# Reshaping a nanobody against an ABM domain-containing protein

Target, an ABM domain-containing protein: MIIIEGTVRVPPERIEAARPAMETMIRASRAEDGCLDYAYSLDVLDPGLVRVTERWESREALKAHFDTPHMAAWRAEFAGLGITDRSLRLYESEPEPI

Starting nanobody, numbered sequentially along the chain: EVQLVESGGGLVQPGGSLTLSCAASGSVSSILAAAWYRQAPGKKRELVAGIFSNGITYYADSVKGRFTISRDNAKNSVYLQMNSLRAEDTAVYYCAVLGNRPRSKYHWGQGTLVTVSS

This is the structural model for those sequences.
């Protein structure tokens, strides 16, 4: 299982303007074959911090995701929305039930 | 199963216009995302334009201001209006569509040839 996690910053006053672009990216990504989870979450203590969580079945599925039209459109929004400090990491791991 | 039929390609002079069409049929319930790609001889396939379910669009820098992507949800169709065509726009153009179903992939059309020549 491939796990992508991390954060980006969005100015708090631009979060509402960013929602349509975030929604597009999330909905299209969740529909992709091999996408197990895809979410952007607001940090309750830090209003400008957006947490990113993705789970993919394989590296092949993740590579296909990088080449999608919705990924290209999302990247094009970064400057206009003030998205900064993108810090994401990839982990390869197997889940254990708790 | 999703099937895509592209049309509207042809021979056009520099400065001319063409409209490409892509009709989706089969098991697609609705279109979450659609795109046009192109591939010129000896070059890699490149993304030209995209349109998404909420109406957001994307354009490659090389076509901004000249090309317009649109969709007709009632017909499950996607269009590319190409204006002010240049010789470097000569390519096979491919439609790609992502449906609103879990575990989807972009489905690709067969391509339609656009030739821009004097």
């Amino acid at each position: 299982m491939i796990i992508i996690e991390g954060t980006v910053r969005v100015p708090p006053e631009r979060i509402e303007a960013a929602r349509p672009a975030m929604e597009t990216m999330i909905r299209a990504s969740r529909a992709e074959d091999g996408c197990l989870d895809y979410a952007y979450s607001l940090d309750v203590l830090d209003p400008g911090l957006v947490r990113v969580t993705e789970r993919w079945e394989s590296r092949e599925a993740l590579k296909a995701h990088f080449d999608t039209p919705h990924m290209a459109a999302w990247r094009a929004e970064f400057a206009g929305l003030g998205i900064t400090d993108r810090s994401l990491r990839l982990y390869e791991s197997e889940p254990e039930p708790i | 199963e999703v099937q895509l039929v592209e049309s509207g390609g042809g021979l056009v002079q520099p400065g001319g216009s063409l409209t490409l069409s892509c009709a989706a049929s089969g098991s697609v319930s609705s279109i979450l995302a659609a795109a046009w790609y192109r591939q010129a001889p000896g070059k890699k396939r490149e993304l030209v334009a995209g349109i998404f379910s909420n109406g957001i669009t994307y354009y490659a820098d090389s076509v901004k201001g000249r090309f317009t992507i649109s969709r007709d949800n009632a017909k499950n169709s996607v269009y590319l209006q190409m204006n002010s065509l240049r010789a470097e726009d000569t390519a096979v153009y491919y439609c790609a569509v992502l449906g609103n179903r879990p575990r989807s992939k972009y489905h690709w059309g067969q391509g339609t040839l656009v030739t821009v020549s004097s």

Every structure and effect on binding described here is a computed prediction, not a measurement.

## 1. K105→F and Y106→I

The first mutant changes neighbours in the nanobody's CDR3. K105 forms a salt bridge with target D33, while Y106 lies against target T68, P69 and H70 and hydrogen-bonds to the histidine. The pair is predicted to impair binding severely, so the starting design remains the parent. No reliable complex emerges. Losing the charge, the ring or both could be responsible.

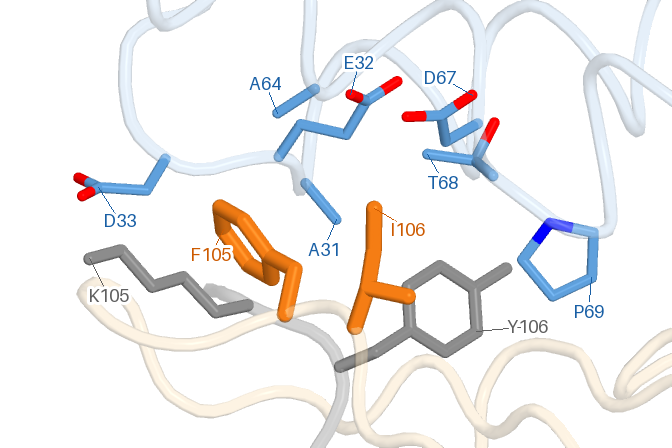
K105→F and Y106→I near target D33, T68 and P69, with old side chains in gray, new ones in orange and target residues in blue. The close-ups each come from a single predicted structure, whose polar contacts are dashed; the text goes by what most predictions agree on, which may be fewer bonds.

## 2. F52→I

In CDR2, F52 rests against the target's helical residues T24, P69, H70 and A73. Isoleucine comes out far behind in the prediction, and the nanobody has no convincing placement. Hydrophobicity alone seems insufficient: a smaller, branched side chain probably cannot span the surface that the flat ring covers.

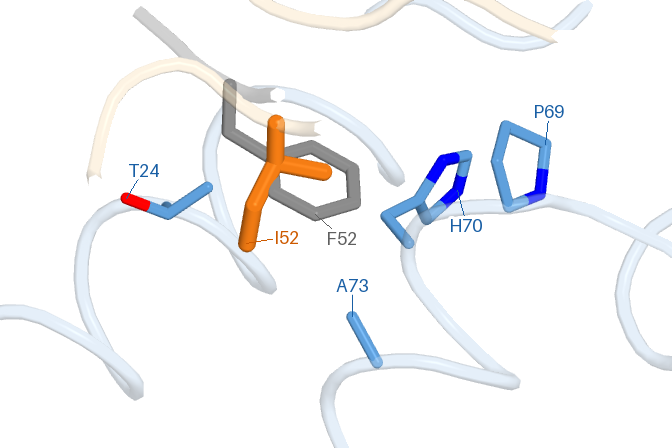
F52→I beside target T24, P69, H70 and A73.

## 3. Y58→F and Y106→T

Y58 in CDR2 covers target A72, A73 and A76, and Y106 in CDR3 covers target T68 through H70. Together, these swaps are expected to reduce affinity, and neither is kept. F58 meets target A73 and E77, while T106 reaches only P69.

Elsewhere, framework residues Y37 and L47 leave target P69, with Y37 moving to A72. Binder L98 gains target H70, and binder N54 loses its hydrogen bond to the backbone of target P20. The whole nanobody appears to shift, although the cause cannot be assigned to either swap alone.

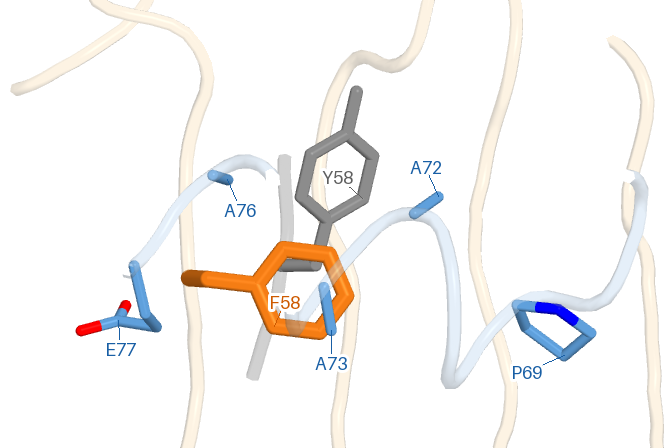
Y58→F with target A72, A73, A76 and E77.

## 4. I56→R and K105→R

I56 in CDR2 touches target P20 and A21, and K105 in CDR3 pairs with target D33. The double swap is predicted to boost binding, and this mutant becomes the parent.

R56 keeps the isoleucine's contacts and adds a salt bridge to target E77. R105 stays against D33, without a salt bridge in this model. Arginine plausibly suits position 56 because its long stem supplies packing while its charged tip reaches the glutamate, though the swaps are not tested separately here.

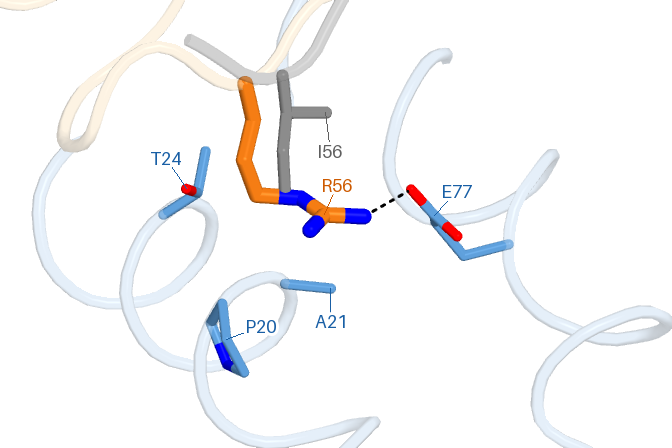
I56→R among target P20, A21, T24 and E77.

## 5. R56→S and S104→A

The newly installed R56 contacts target P20, A21 and E77, while S104 in CDR3 makes backbone-to-backbone hydrogen bonds with target A31 and D33. This combination is expected to hurt badly. A104 preserves those bonds and adds contact with A31, but S56 has no lasting hold on the target. The missing arginine is the likelier cause, although the loss of the hydroxyl at 104 may contribute.

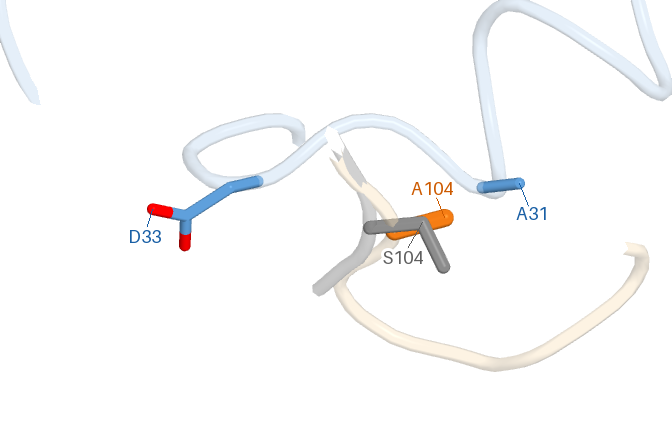
S104→A next to target A31 and D33.

## 6. R103→L and S104→D

R103 in CDR3 forms salt bridges with target D33 and E57 and a backbone hydrogen bond with A31. Its neighbour S104 continues that backbone pairing. The prediction puts this mutant far behind the parent, with no dependable binding geometry. Removing a positive charge and adding a negative one beside acidic target loops probably turns attraction into repulsion.

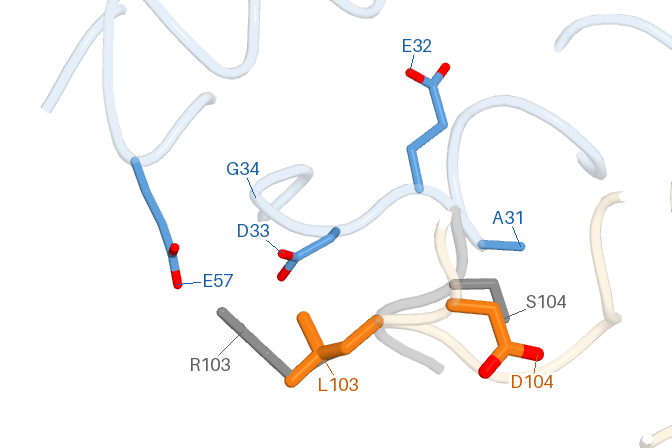
R103→L and S104→D laid onto the parent's pose, near target A31, E32, D33 and E57.

## 7. L98→Y

Near the start of CDR3, L98 sits against A28 on a target helix. Tyrosine is predicted to diminish binding sharply. The resulting complex is too uncertain for its contacts to be read, but a long, rigid ring with a polar tip may simply not fit where leucine does.

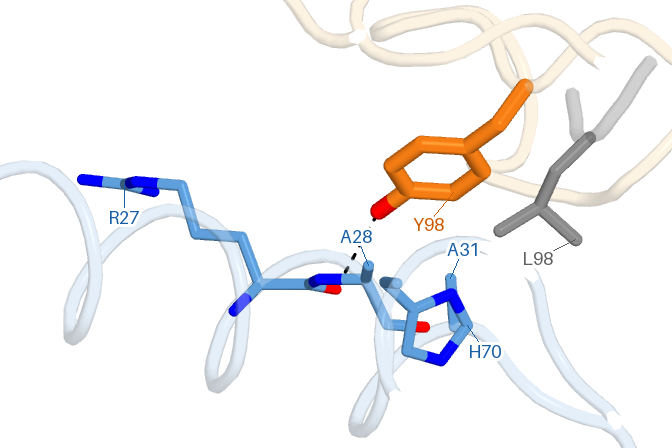
L98→Y with target R27, A28, A31 and H70.

## 8. G99→L

The next CDR3 residue, G99, only grazes target A31. Leucine here is expected to enhance affinity, and it joins R56 and R105 in the new parent.

L99 itself makes no persistent contact with the target, although binder S104 now nestles against target A31. The benefit may be indirect: replacing a flexible glycine restricts the backbone and could favour the loop shape that meets the target.

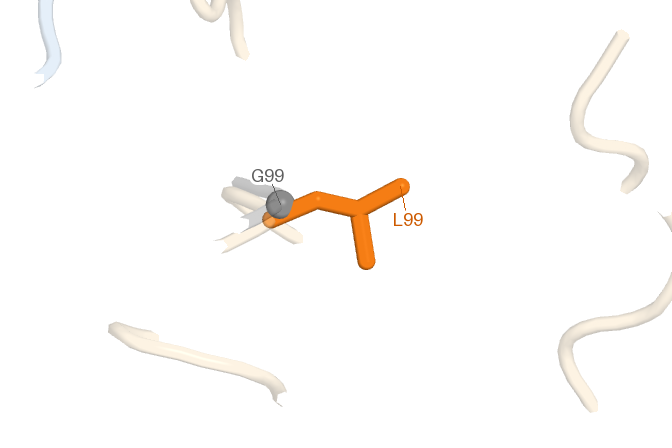
G99→L, with no target residue close enough to be drawn.

## 9. L98→S

This swap puts a small polar side chain in place of the CDR3 leucine that contacts target A28. A large reduction in affinity is expected, and the model cannot place the nanobody with confidence. Serine probably leaves a hydrophobic gap unfilled. Taken with the tyrosine result, this suggests that position 98 needs a nonpolar side chain of about leucine's size.

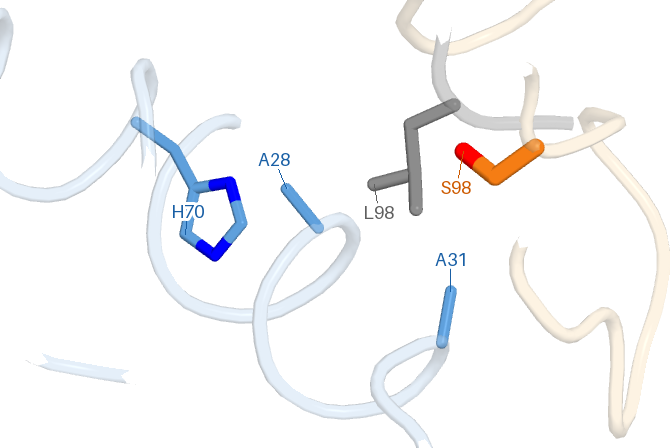
L98→S beside target A28, A31 and H70.

## 10. A33→V

The nanobody's A33, in CDR1, has no consistent contact with the target. Valine leaves predicted binding about the same and is not adopted. It just brushes target A28, P69 and H70, so there seems to be room for a little more bulk but little to gain from it.

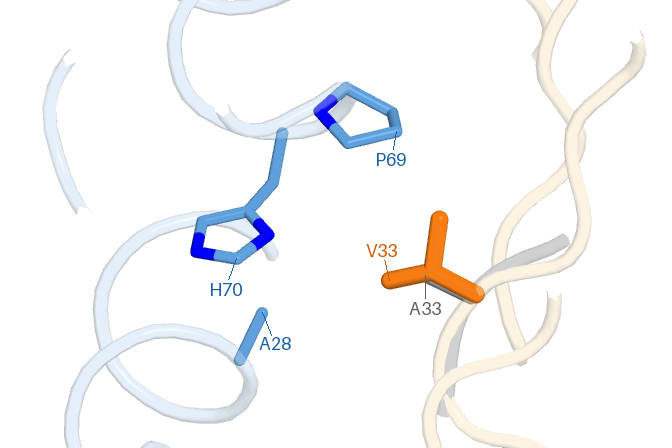
A33→V near target A28, P69 and H70.

## 11. Y106→F

Y106 in CDR3 lies along target T68, P69 and H70, with a hydrogen bond to H70. Phenylalanine comes out roughly level in the prediction, and the parent keeps its tyrosine.

F106 retains the packing without the hydrogen bond. Binder Y37 also loses contact with target P69, and binder R103 loses its backbone bond to target A31, at no evident net cost. The ring seems to matter more than its hydroxyl.

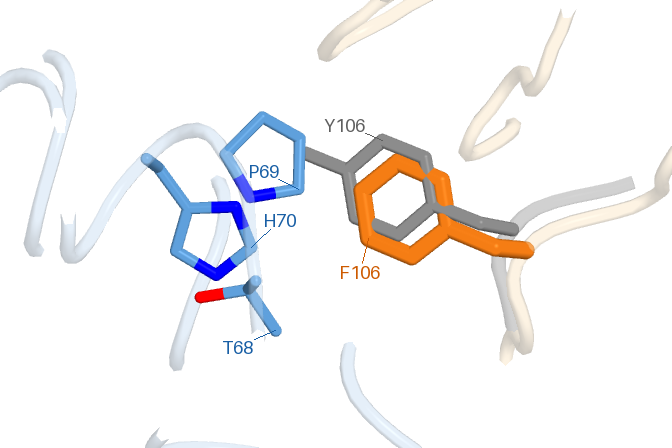
Y106→F against target T68, P69 and H70.

## 12. R101→K and R105→K

Within CDR3, R101 makes only glancing contact with target A31, while R105 touches target D33 and, in the current parent's model, forms a salt bridge with it. The lysines are expected neither to help nor to hurt appreciably, so the parent stands.

Each reproduces its arginine's contacts, though the backbone bond from binder R103 to target A31 drops out. Either positive residue apparently serves at 105, which points to R56 as the likelier source of the gain in mutant 4.

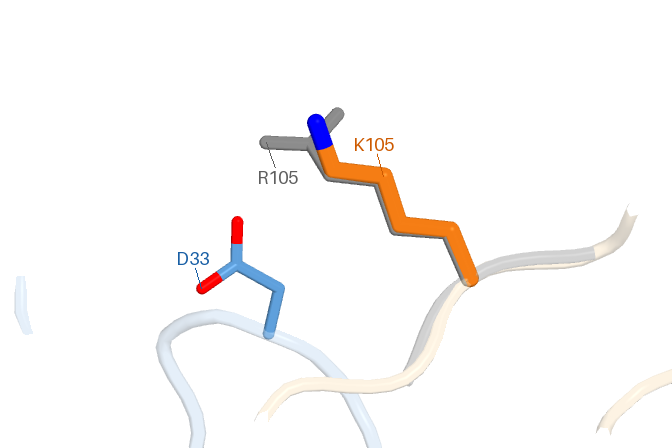
R105→K beside target D33.

## 13. A35→I and R103→F

A35 in CDR1 touches target P69, and R103 in CDR3 engages target A31, D33 and E57. Swapping both is predicted to impair binding greatly, leaving no trustworthy docking arrangement. Phenylalanine cannot replace the salt bridges, and isoleucine may crowd the proline. Either could account for the loss.

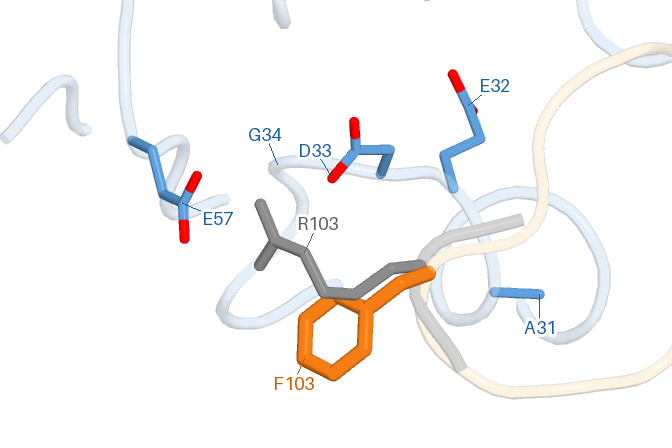
R103→F superimposed on the parent's pose, with target A31, D33 and E57.

## 14. R103→Y and Y106→E

Both swaps fall in CDR3, where R103 pairs with target D33 and E57 and Y106 covers target T68 through H70. The mutant falls far behind in the prediction, and its position on the target is uncertain. It gives up both a positive charge and the ring at 106, and the added glutamate probably makes the loop still less suited to an acidic surface.

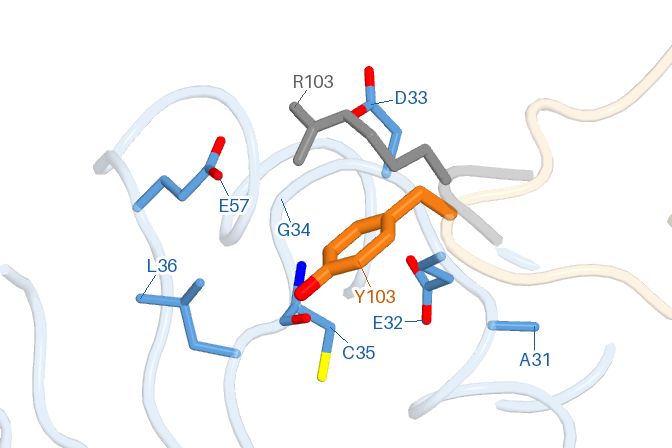
R103→Y placed on the parent's pose, near target A31, D33, G34 and E57.

## 15. R103→N and S104→Y

In the parent, these CDR3 residues pair with the target backbone at A31 and D33, and the arginine also bridges to target D33 and E57. The swaps are expected to hurt severely, and no well-defined complex results. Asparagine is polar but lacks arginine's reach and charge, while tyrosine may be too large where the backbones approach so closely.

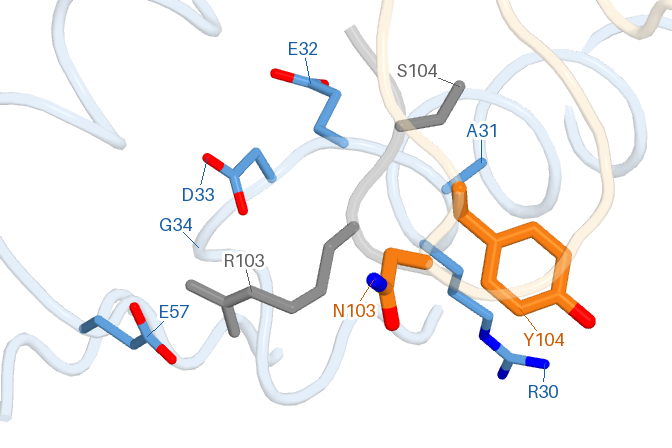
R103→N and S104→Y with target R30 through G34 and E57.

## 16. S104→N

Here S104 changes alone. It sits against target A31 and hydrogen-bonds through its backbone to A31 and D33. Asparagine is predicted to diminish binding greatly.

The backbone bonds survive, but the packing against A31 disappears. A tight space that favours a small residue is one possibility, though so modest a change in contacts does not fully explain so large a drop.

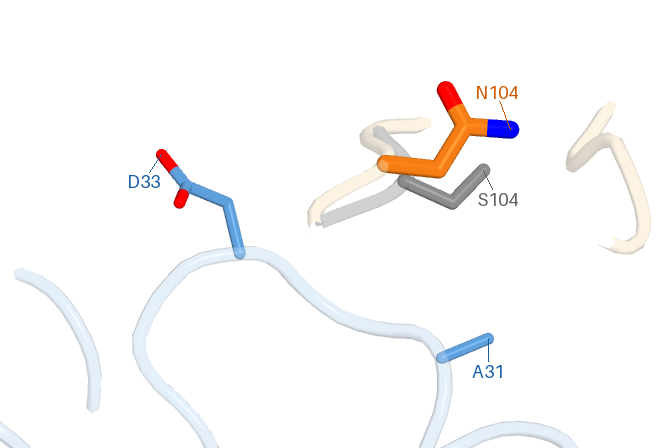
S104→N beside target A31 and D33.

## 17. N54→S and Y106→F

N54 in CDR2 hydrogen-bonds to the backbone of target P20, and Y106 in CDR3 rests on target T68, P69 and H70. This pair is expected to reduce affinity steeply and is not kept.

S54 bonds to target T24 instead, while F106 keeps its packing but not the bond to H70. Binder Y58 gains target A72, but binder R56 leaves P20, and binder R103 loses its backbone bond to A31 and its packing against D33. Since Y106→F alone changes little, N54→S is the probable cause, by itself or in combination. The shorter serine may fail to hold CDR2 in position.

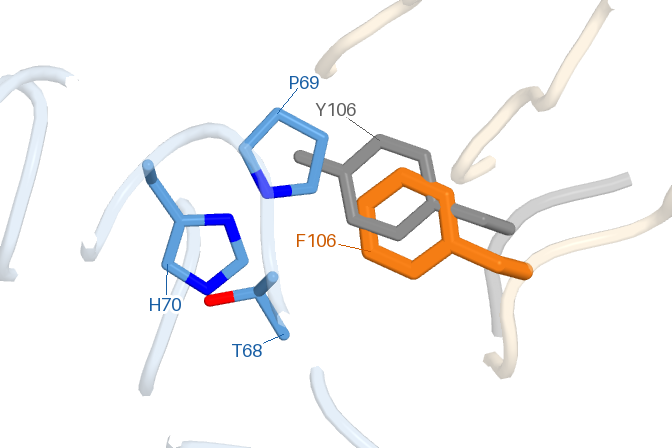
Y106→F alongside target T68, P69 and H70.

## The final design and what the target wants

The best design is mutant 8, which carries I56→R, G99→L and K105→R: EVQLVESGGGLVQPGGSLTLSCAASGSVSSILAAAWYRQAPGKKRELVAGIFSNGRTYYADSVKGRFTISRDNAKNSVYLQMNSLRAEDTAVYYCAVLLNRPRSRYHWGQGTLVTVSS

It comes out far ahead of the starting nanobody in the prediction, with moderate confidence in the modelled interface.

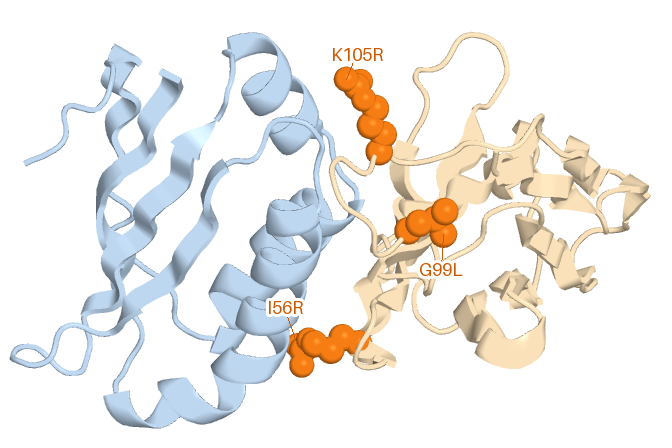
The whole final complex, with the target in pale blue, the nanobody in pale orange and the side chains that differ from the start as orange spheres.

Over the target's helical surface around P69 and H70, the predictions favour closely fitted nonpolar packing. That means aromatic rings at binder positions 52 and 106, with the hydroxyl at 106 optional, and a leucine-sized residue at 98 against target A28. Binder A35, Y37, L47 and Y58 complete this face. At its edge, the favoured design has asparagine at 54 to reach the backbone of target P20 and arginine at 56 to reach target E77.

At the target's acidic loops around D33 and E57, the predictions favour positive charge and close backbone pairing: arginine at binder position 103, serine at 104, and arginine or lysine at 105. Every mutant lacking R103 falls far behind, although each also carries a second swap. Leucine is preferred to glycine at 99, perhaps because it steadies the loop.

The changes to avoid, by these predictions, are removing the rings at binder positions 52 and 106, making 98 much larger or smaller, enlarging 104, shortening 54 or 56, and bringing negative charge into the part of CDR3 that faces the target.